Engineer: The target is a ThiS family protein from Planctomycetia: MPTVFIPAQLRGLTSGQAQVEVAATTVAEAIAQLDEQFPGIRARLCQGENLIPGLQVSVDDRFTRQGLSARLQAASEVHFLPVIGGG

The starting nanobody, with residues numbered sequentially, is: QVQLVESGGGLVQAGGSLRLSCVVSGSTASDYLVGWYRQAPGKQRELVAAILSSGTALYVDSVKGRFTISKDNAKKTVYLQMNSLKPEDTADYFCNLIDLDNPSNSVWGQGTQVTVSS

This is the structural model for those sequences.
Amino acid sequence: MPTVFIPAQLRGLTSGQAQVEVAATTVAEAIAQLDEQFPGIRARLCQGENLIPGLQVSVDDRFTRQGLSARLQAASEVHFLPVIGGG
Amino acid sequence: QVQLVESGGGLVQAGGSLRLSCVVSGSTASDYLVGWYRQAPGKQRELVAAILSSGTALYVDSVKGRFTISKDNAKKTVYLQMNSLKPEDTADYFCNLIDLDNPSNSVWGQGTQVTVSS
Repeated sequence: MPTVFIPAQLRGLTSGQAQVEVAATTVAEAIAQLDEQFPGIRARLCQGENLIPGLQVSVDDRFTRQGLSARLQAASEVHFLPVIGGG
Repeated sequence: QVQLVESGGGLVQAGGSLRLSCVVSGSTASDYLVGWYRQAPGKQRELVAAILSSGTALYVDSVKGRFTISKDNAKKTVYLQMNSLKPEDTADYFCNLIDLDNPSNSVWGQGTQVTVSS
């Protein structure tokens, strides 16, 4: 199962869990699974069908422009990181 | 207070290599992210690679397999090893540090220029 690394600011929603395993094949599905377990977490990660401004997703060792559509494998590691873009 | 100083930029032929250094001075949080960014003329500054305080290294697709980000905690330095350089990698390169427990706190270096000639 993919592992989602929970941003420090959101760990109050996951009862302090820094990592959560989800049965998902895309980032969007991973977020939906997280929100099912921890209601409200999707609203903190997404704005509509995109990640919130200033948040990027990495899958394994890659930041991806596919965002929520990025595919996951069984051993995938997912990070949501507050990286600064072209300002 | 934290300060970042980049070095290692220069002129290099396509296919060549450079190693950039980002020296971090001052006290850092225990949970942080250091990113290398680049800005080409007329373009927006974009993320290239990032390293977490845990040592986890992350890359954008255009540099994956060519660039390696690493850190030396004893020297308080973050490196960007750039191999197989292309003219498209020509840019001003900046490092940035974000406190992950308080991400509104971020610090930029002054930048170092990389020019890749064909």

Analyst: None of these binders has been made or tested, so every structure and binding outcome is a prediction.

Engineer: Is the L33V and I98L variant a predicted improvement over the starting design?

Analyst: No, it's a large step backward. The binder's L33 in CDR1 rests against target L81 and V83, and I98 in CDR3 against target P82. The variant has no reliable placement on the target. Side-chain shape may matter at this hydrophobic patch, but the two changes can't be separated.

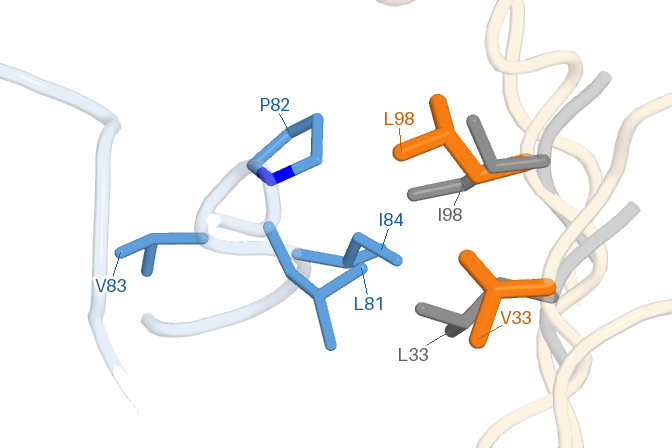
Binder changes I98L and L33V beside target L81, P82, V83 and I84, with old side chains gray, new ones orange and target residues blue. These views use one predicted model apiece and draw its polar contacts as dashes; the text counts only contacts that most of the models share.

Engineer: Do D31I, L58F and N96F together weaken or strengthen the modelled association?

Analyst: They weaken it. In CDR2, F58 keeps leucine's contacts with target S58, D61 and F63 and adds H79 and L81. In CDR3, F96 presses closer to target I84, and L100 gains a backbone hydrogen bond to target Q9. But binder position 31 loses its faint contact with target A8, and framework L47 leaves target V83. Extra contacts alone don't make a better design.

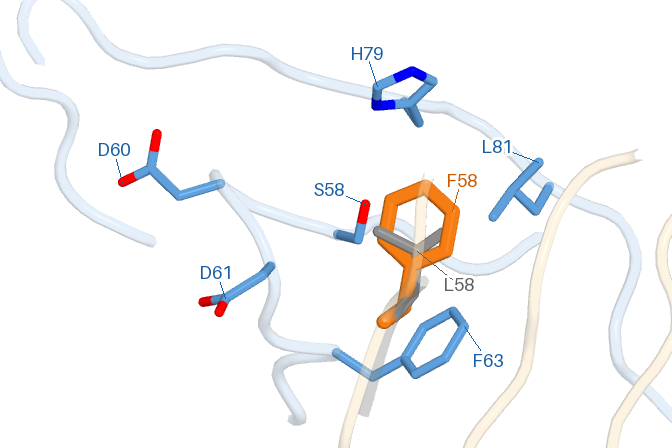
Binder change L58F beside target S58, D61, F63, H79 and L81.

Engineer: Is it true that L58F alone would leave predicted binding unaffected?

Analyst: No, it would rise. The ring again reaches target H79 and L81 while keeping S58, D61 and F63, probably covering this strand surface better than leucine. That points to D31I, N96F or both for the previous loss. L58F is carried forward in the best design so far.

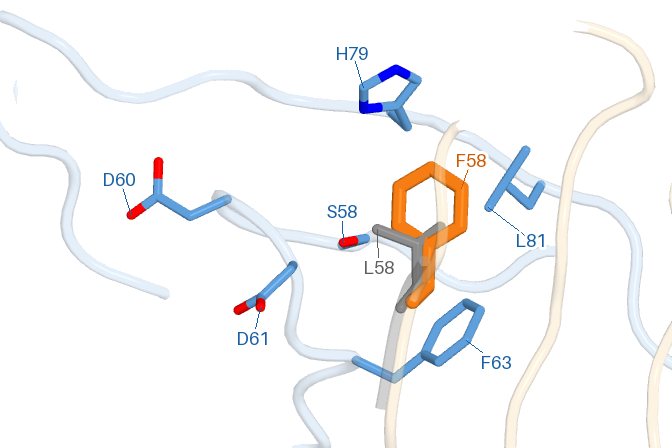
Binder change L58F with target S58, D61, F63, H79 and L81 around it.

Engineer: Classify F58Y, Y59D and S106N together: is the predicted effect affinity-enhancing, affinity-reducing or neutral?

Analyst: Strongly affinity-reducing. Binder Y58 adds a hydrogen bond to target H79, while N106 in CDR3, like serine, only grazes target I84. Binder D59 keeps the backbone bonds to target D61 and F63 and forms a salt bridge with target R62, but the binder's own D61 loses that bridge. Binder A50 also leaves target F63, and K64 fits less closely against target D61. The new polar contacts may just displace useful ones.

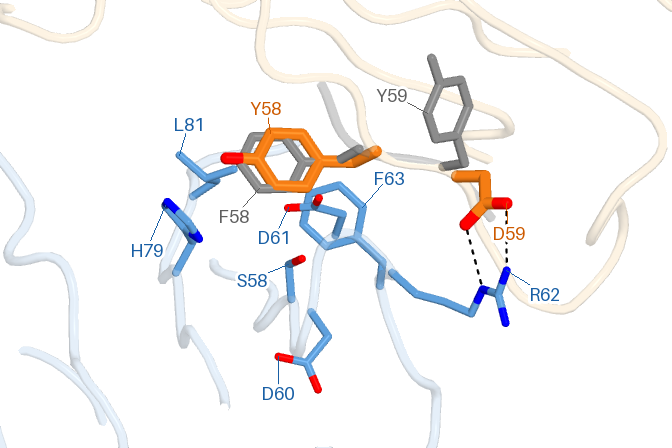
Binder changes F58Y and Y59D near target D61, R62, F63 and H79.

Engineer: What do T56G and L100F do to the computed strength of the complex?

Analyst: They weaken it. Glycine removes a light CDR2 contact with target H79. Binder F100 meets target P82 as leucine does, and L52 gains target L81, but P103 comes off target Q9 and P82, and K64 loosens against target D61. The larger ring may crowd CDR3, though the glycine could also contribute.

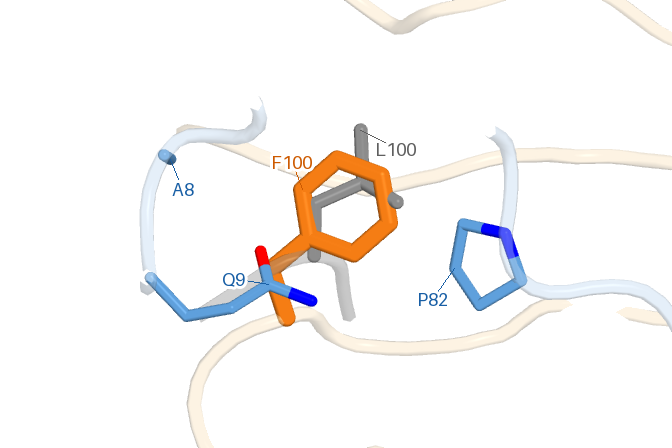
Binder change L100F near target A8, Q9 and P82.

Engineer: Suppose someone swaps in F58N. Would that be a predicted upgrade?

Analyst: No, a downgrade. Asparagine makes a hydrogen bond to target S58 and stays against D61 and F63, but no longer reaches H79 or L81. Binder L52 picks up target L81, while K64 eases away from target D61. A small polar group apparently can't replace the ring's coverage.

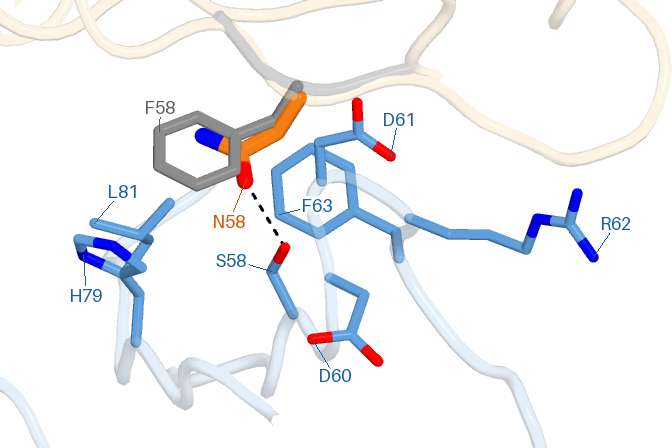
Binder change F58N near target S58, D61, F63, H79 and L81.

Engineer: Is S106G a predicted improvement over the best design so far?

Analyst: No, it's on par, and serine stays. The binder's S106 only brushes target I84, and glycine makes no consistent contact, so there seems little to lose.

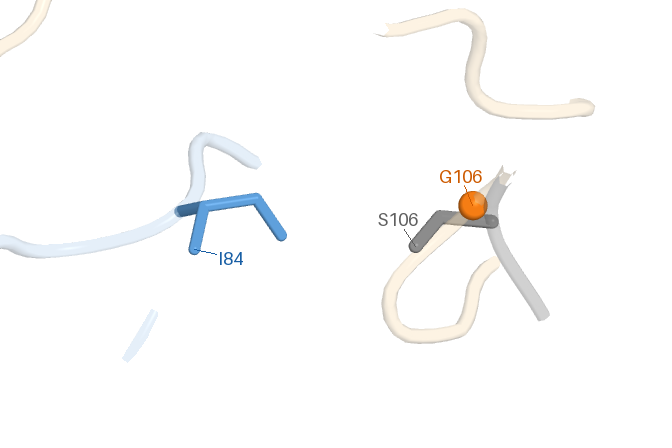
Binder change S106G beside target I84.

Engineer: Do D31E and D101Y weaken or strengthen the modelled association?

Analyst: They strengthen it. Both binder aspartates only skim the target's helix, D31 at A8 and R11, and D101 at A8 and Q9. The longer E31 forms a salt bridge with target R11, and Y101 in CDR3 lies against target A8. Added reach plausibly helps at both sites, though their shares are unknown. Both changes are carried forward.

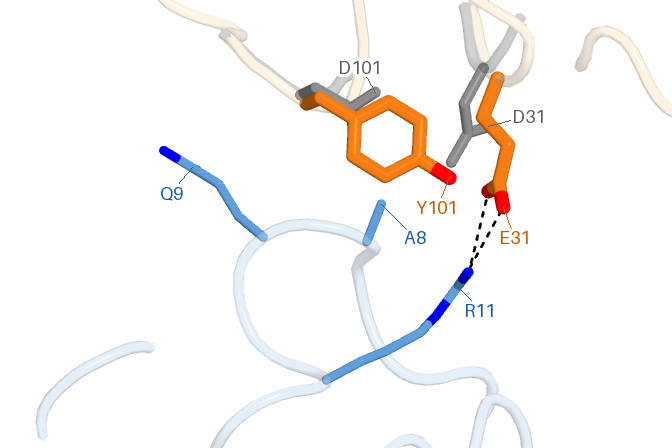
Binder changes D101Y and D31E beside target A8, Q9 and R11.

Engineer: Would T28V, V34A and S106Y leave predicted binding unaffected?

Analyst: No, it would drop sharply. Binder position 28 in CDR1 stays clear of the target, A34 now grazes target P82, and Y106 moves from the edge of target I84 to G54. Framework Y37 loses its hydrogen bond to the target's I84 backbone, and L47 loses target V83, which suggests a poorly seated binder.

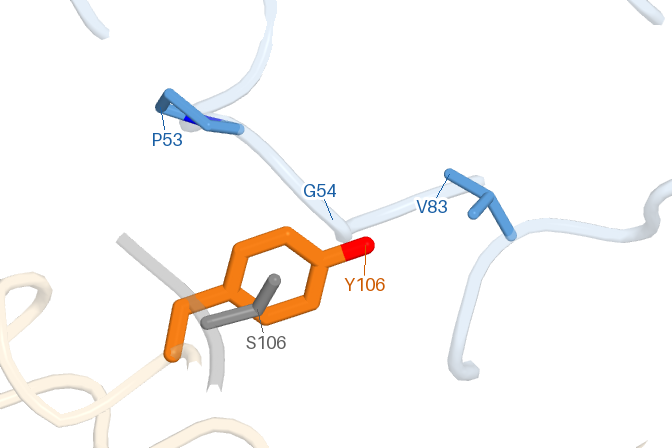
Binder change S106Y near target P53, G54 and V83, with the earlier binder overlaid on the variant's pose.

Engineer: How would you classify just V34A and S106Y?

Analyst: Strongly affinity-reducing in the prediction, so the loss doesn't require T28V. The binder shifts, its L47 again leaves target V83, and Y106 hardly meets target I84. Neither residue at binder position 34 has a lasting target contact. Valine there probably supports the nanobody's core, so shrinking it could act indirectly, but this pair doesn't isolate that.

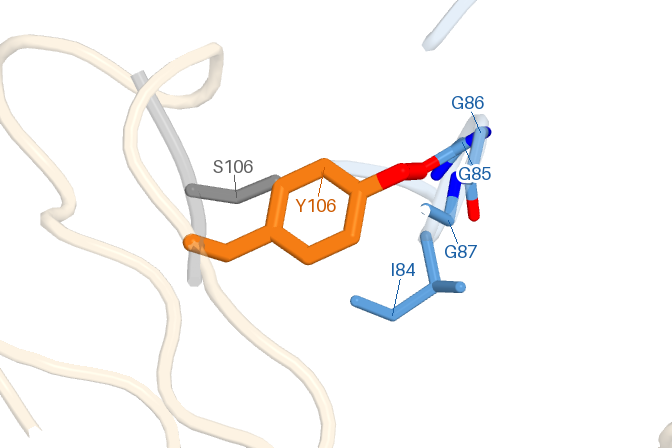
Binder change S106Y near target I84, G85, G86 and G87.

Engineer: What do L33V, A57P and F58L do to the complex's computed strength?

Analyst: They weaken it greatly. Binder L58 gives up target H79 and L81, undoing the earlier gain, although L52 now meets H79. Binder V33 keeps only a faint contact with target L81, losing those with P82 and V83. P57, like alanine, skims target D61, and binder K64 sits near the similarly charged target R62. Thinner hydrophobic coverage is a likely contributor.

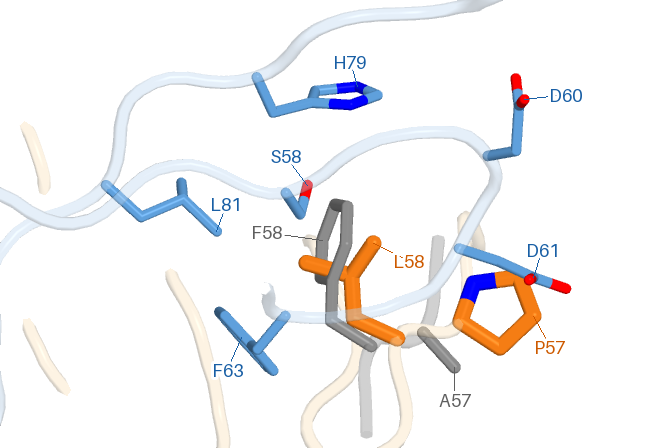
Binder changes F58L and A57P near target S58, D61, F63, H79 and L81.

Engineer: Would swapping in E31R be a predicted upgrade?

Analyst: No, a major downgrade. The salt bridge to target R11 disappears and the binder shifts, putting R31 by target D60 and D61, with a bridge to E77. Binder Y101 leaves target A8, F58 leaves target D61, and K64 loses its bridge to that aspartate. A positive charge seems unsuited to facing R11.

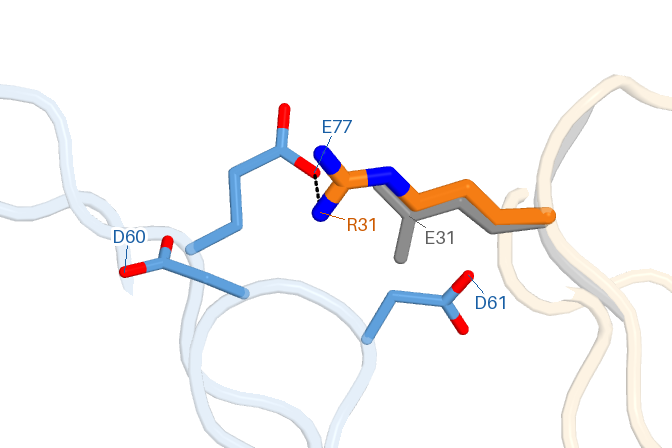
Binder change E31R near target D60, D61 and E77, with the earlier binder overlaid on the variant's pose.

Engineer: Is L52F with Y101F a predicted improvement over the best design so far?

Analyst: No, it's a big step backward. Binder L52 in CDR2 lightly touches target H79 and L81, and Y101 covers target A8, but the variant can't be placed with any certainty. Added bulk at 52 or the missing hydroxyl at 101 could matter, and the contacts can't say which.

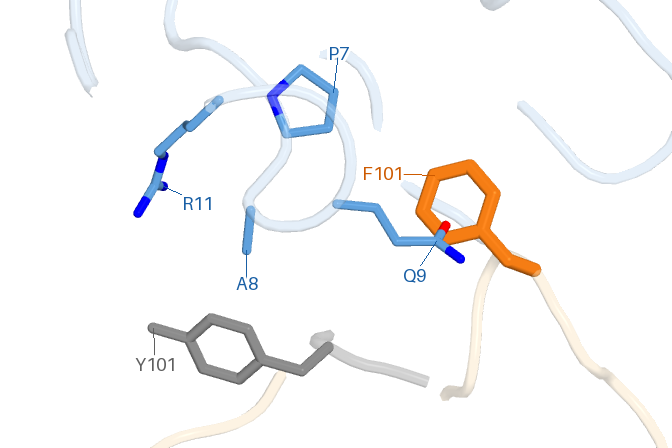
Binder change Y101F near target P7, A8, Q9 and R11, with the variant overlaid on the earlier design's pose.

Engineer: Do E31R, Y59R and L100M weaken or strengthen the modelled association?

Analyst: They weaken it severely. Binder R31 faces target R11 without a salt bridge, and R59 keeps its backbone bonds but lies against target R62. Binder M100 retains target P82 and L52 gains target L81, while K64 loses its bridge to target D61. Charge repulsion is a plausible cause, especially as E31R is costly alone.

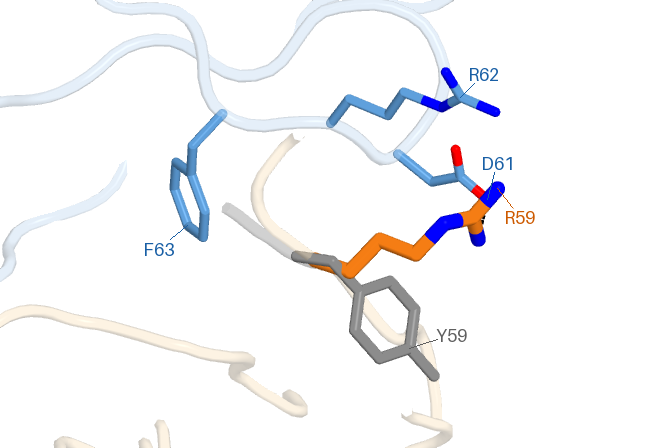
Binder change Y59R beside target D61, R62 and F63.

Engineer: Is it true that T28V, A29P and S106Y would leave predicted binding unaffected?

Analyst: No, it would rise, and all three are carried forward. Binder Y106 settles against target I84, which serine only brushes, and Y37 gains target V83. Positions 28 and 29 have no regular target contact before or after, though proline might stiffen CDR1. No single change can take the credit. Since T28V and S106Y are tolerated here, V34A becomes the likelier cause of their earlier losses.

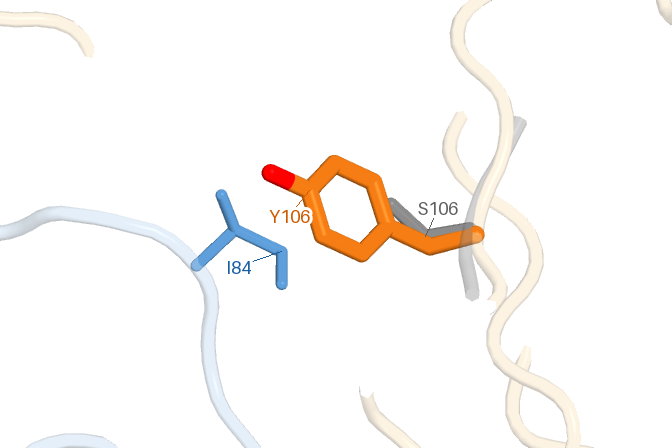
Binder change S106Y beside target I84.

Engineer: How would you classify E31N, Y101E and Y106E together?

Analyst: Strongly affinity-reducing, as modelled. Neutral N31 loses the bridge to target R11 and just grazes A8. Binder E101 only skims target A8 and Q9, where tyrosine fits closely against A8. Binder E106 still meets target I84, but a charged group is probably a poor partner for that hydrophobic side chain.

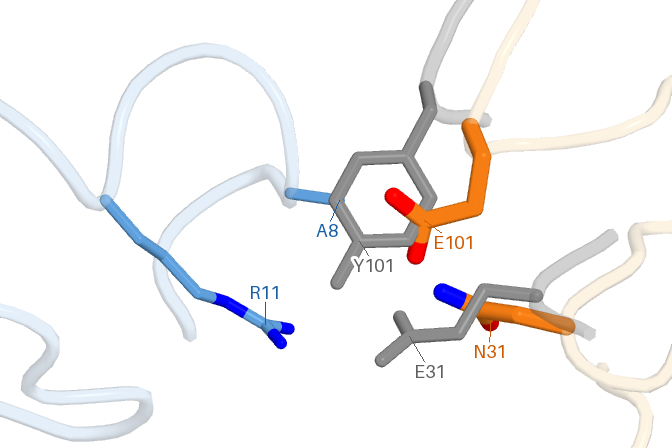
Binder changes Y101E and E31N near target A8 and R11.

Engineer: What does L100P do to the computed strength of the complex?

Analyst: It weakens it greatly. Binder position 100 trades target P82 for A8, and L33 moves against P82 instead. Proline lacks leucine's reach and restricts the backbone, so it may reshape CDR3 unfavorably.

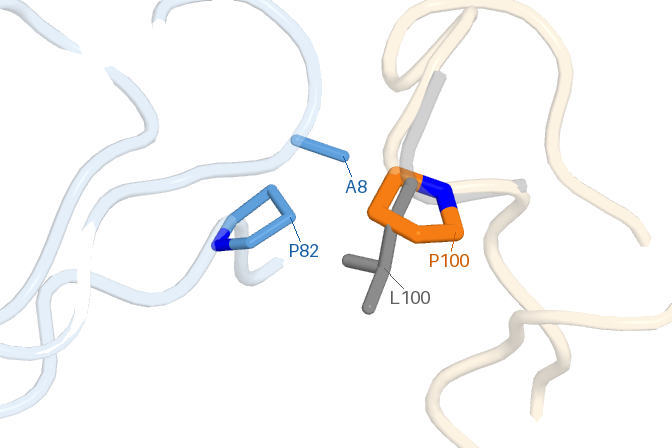
Binder change L100P near target A8 and P82.

Engineer: Which design is best overall?

Analyst: The one with T28V, A29P, D31E, L58F, D101Y and S106Y. Its predicted binding is far better than the starting design's, and its interface is modelled with confidence. Its sequence is: QVQLVESGGGLVQAGGSLRLSCVVSGSVPSEYLVGWYRQAPGKQRELVAAILSSGTAFYVDSVKGRFTISKDNAKKTVYLQMNSLKPEDTADYFCNLIDLYNPSNYVWGQGTQVTVSS

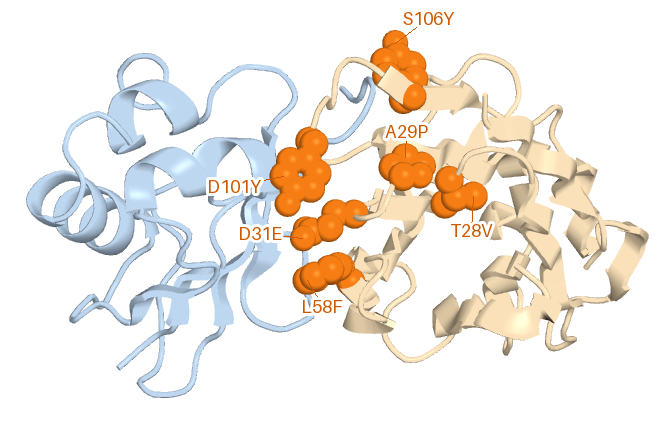
The whole final complex, with the target pale blue, the binder pale orange and side chains that differ from the start as orange spheres.

Engineer: What does this target want from a binder?

Analyst: The predictions favor broad hydrophobic coverage of target L81 through I84. Binder I98, L100 and P103 surround P82, while Y37, I98, Y106 and W108 meet I84, with Y37 also hydrogen-bonding to its backbone. Binder L47, A50 and V60 cover target F63. The clearest single gain is phenylalanine at binder position 58, which spans from target F63 to H79 and L81 and does better than leucine or asparagine.

They also favor matched charges: binder E31 with target R11, binder D61 with target R62, and binder K64 with target D61. Binder Y59 adds backbone hydrogen bonds to target D61 and F63, and Y101 covers target A8.

The predictions argue against arginine at binder position 31, and against proline at 100. With less certainty, because these come in combinations, they disfavor shrinking binder L33 or V34, enlarging L52 or L100, and putting charges at 59, 101 or 106. A new contact seems worthwhile only when the rest of the interface stays in place.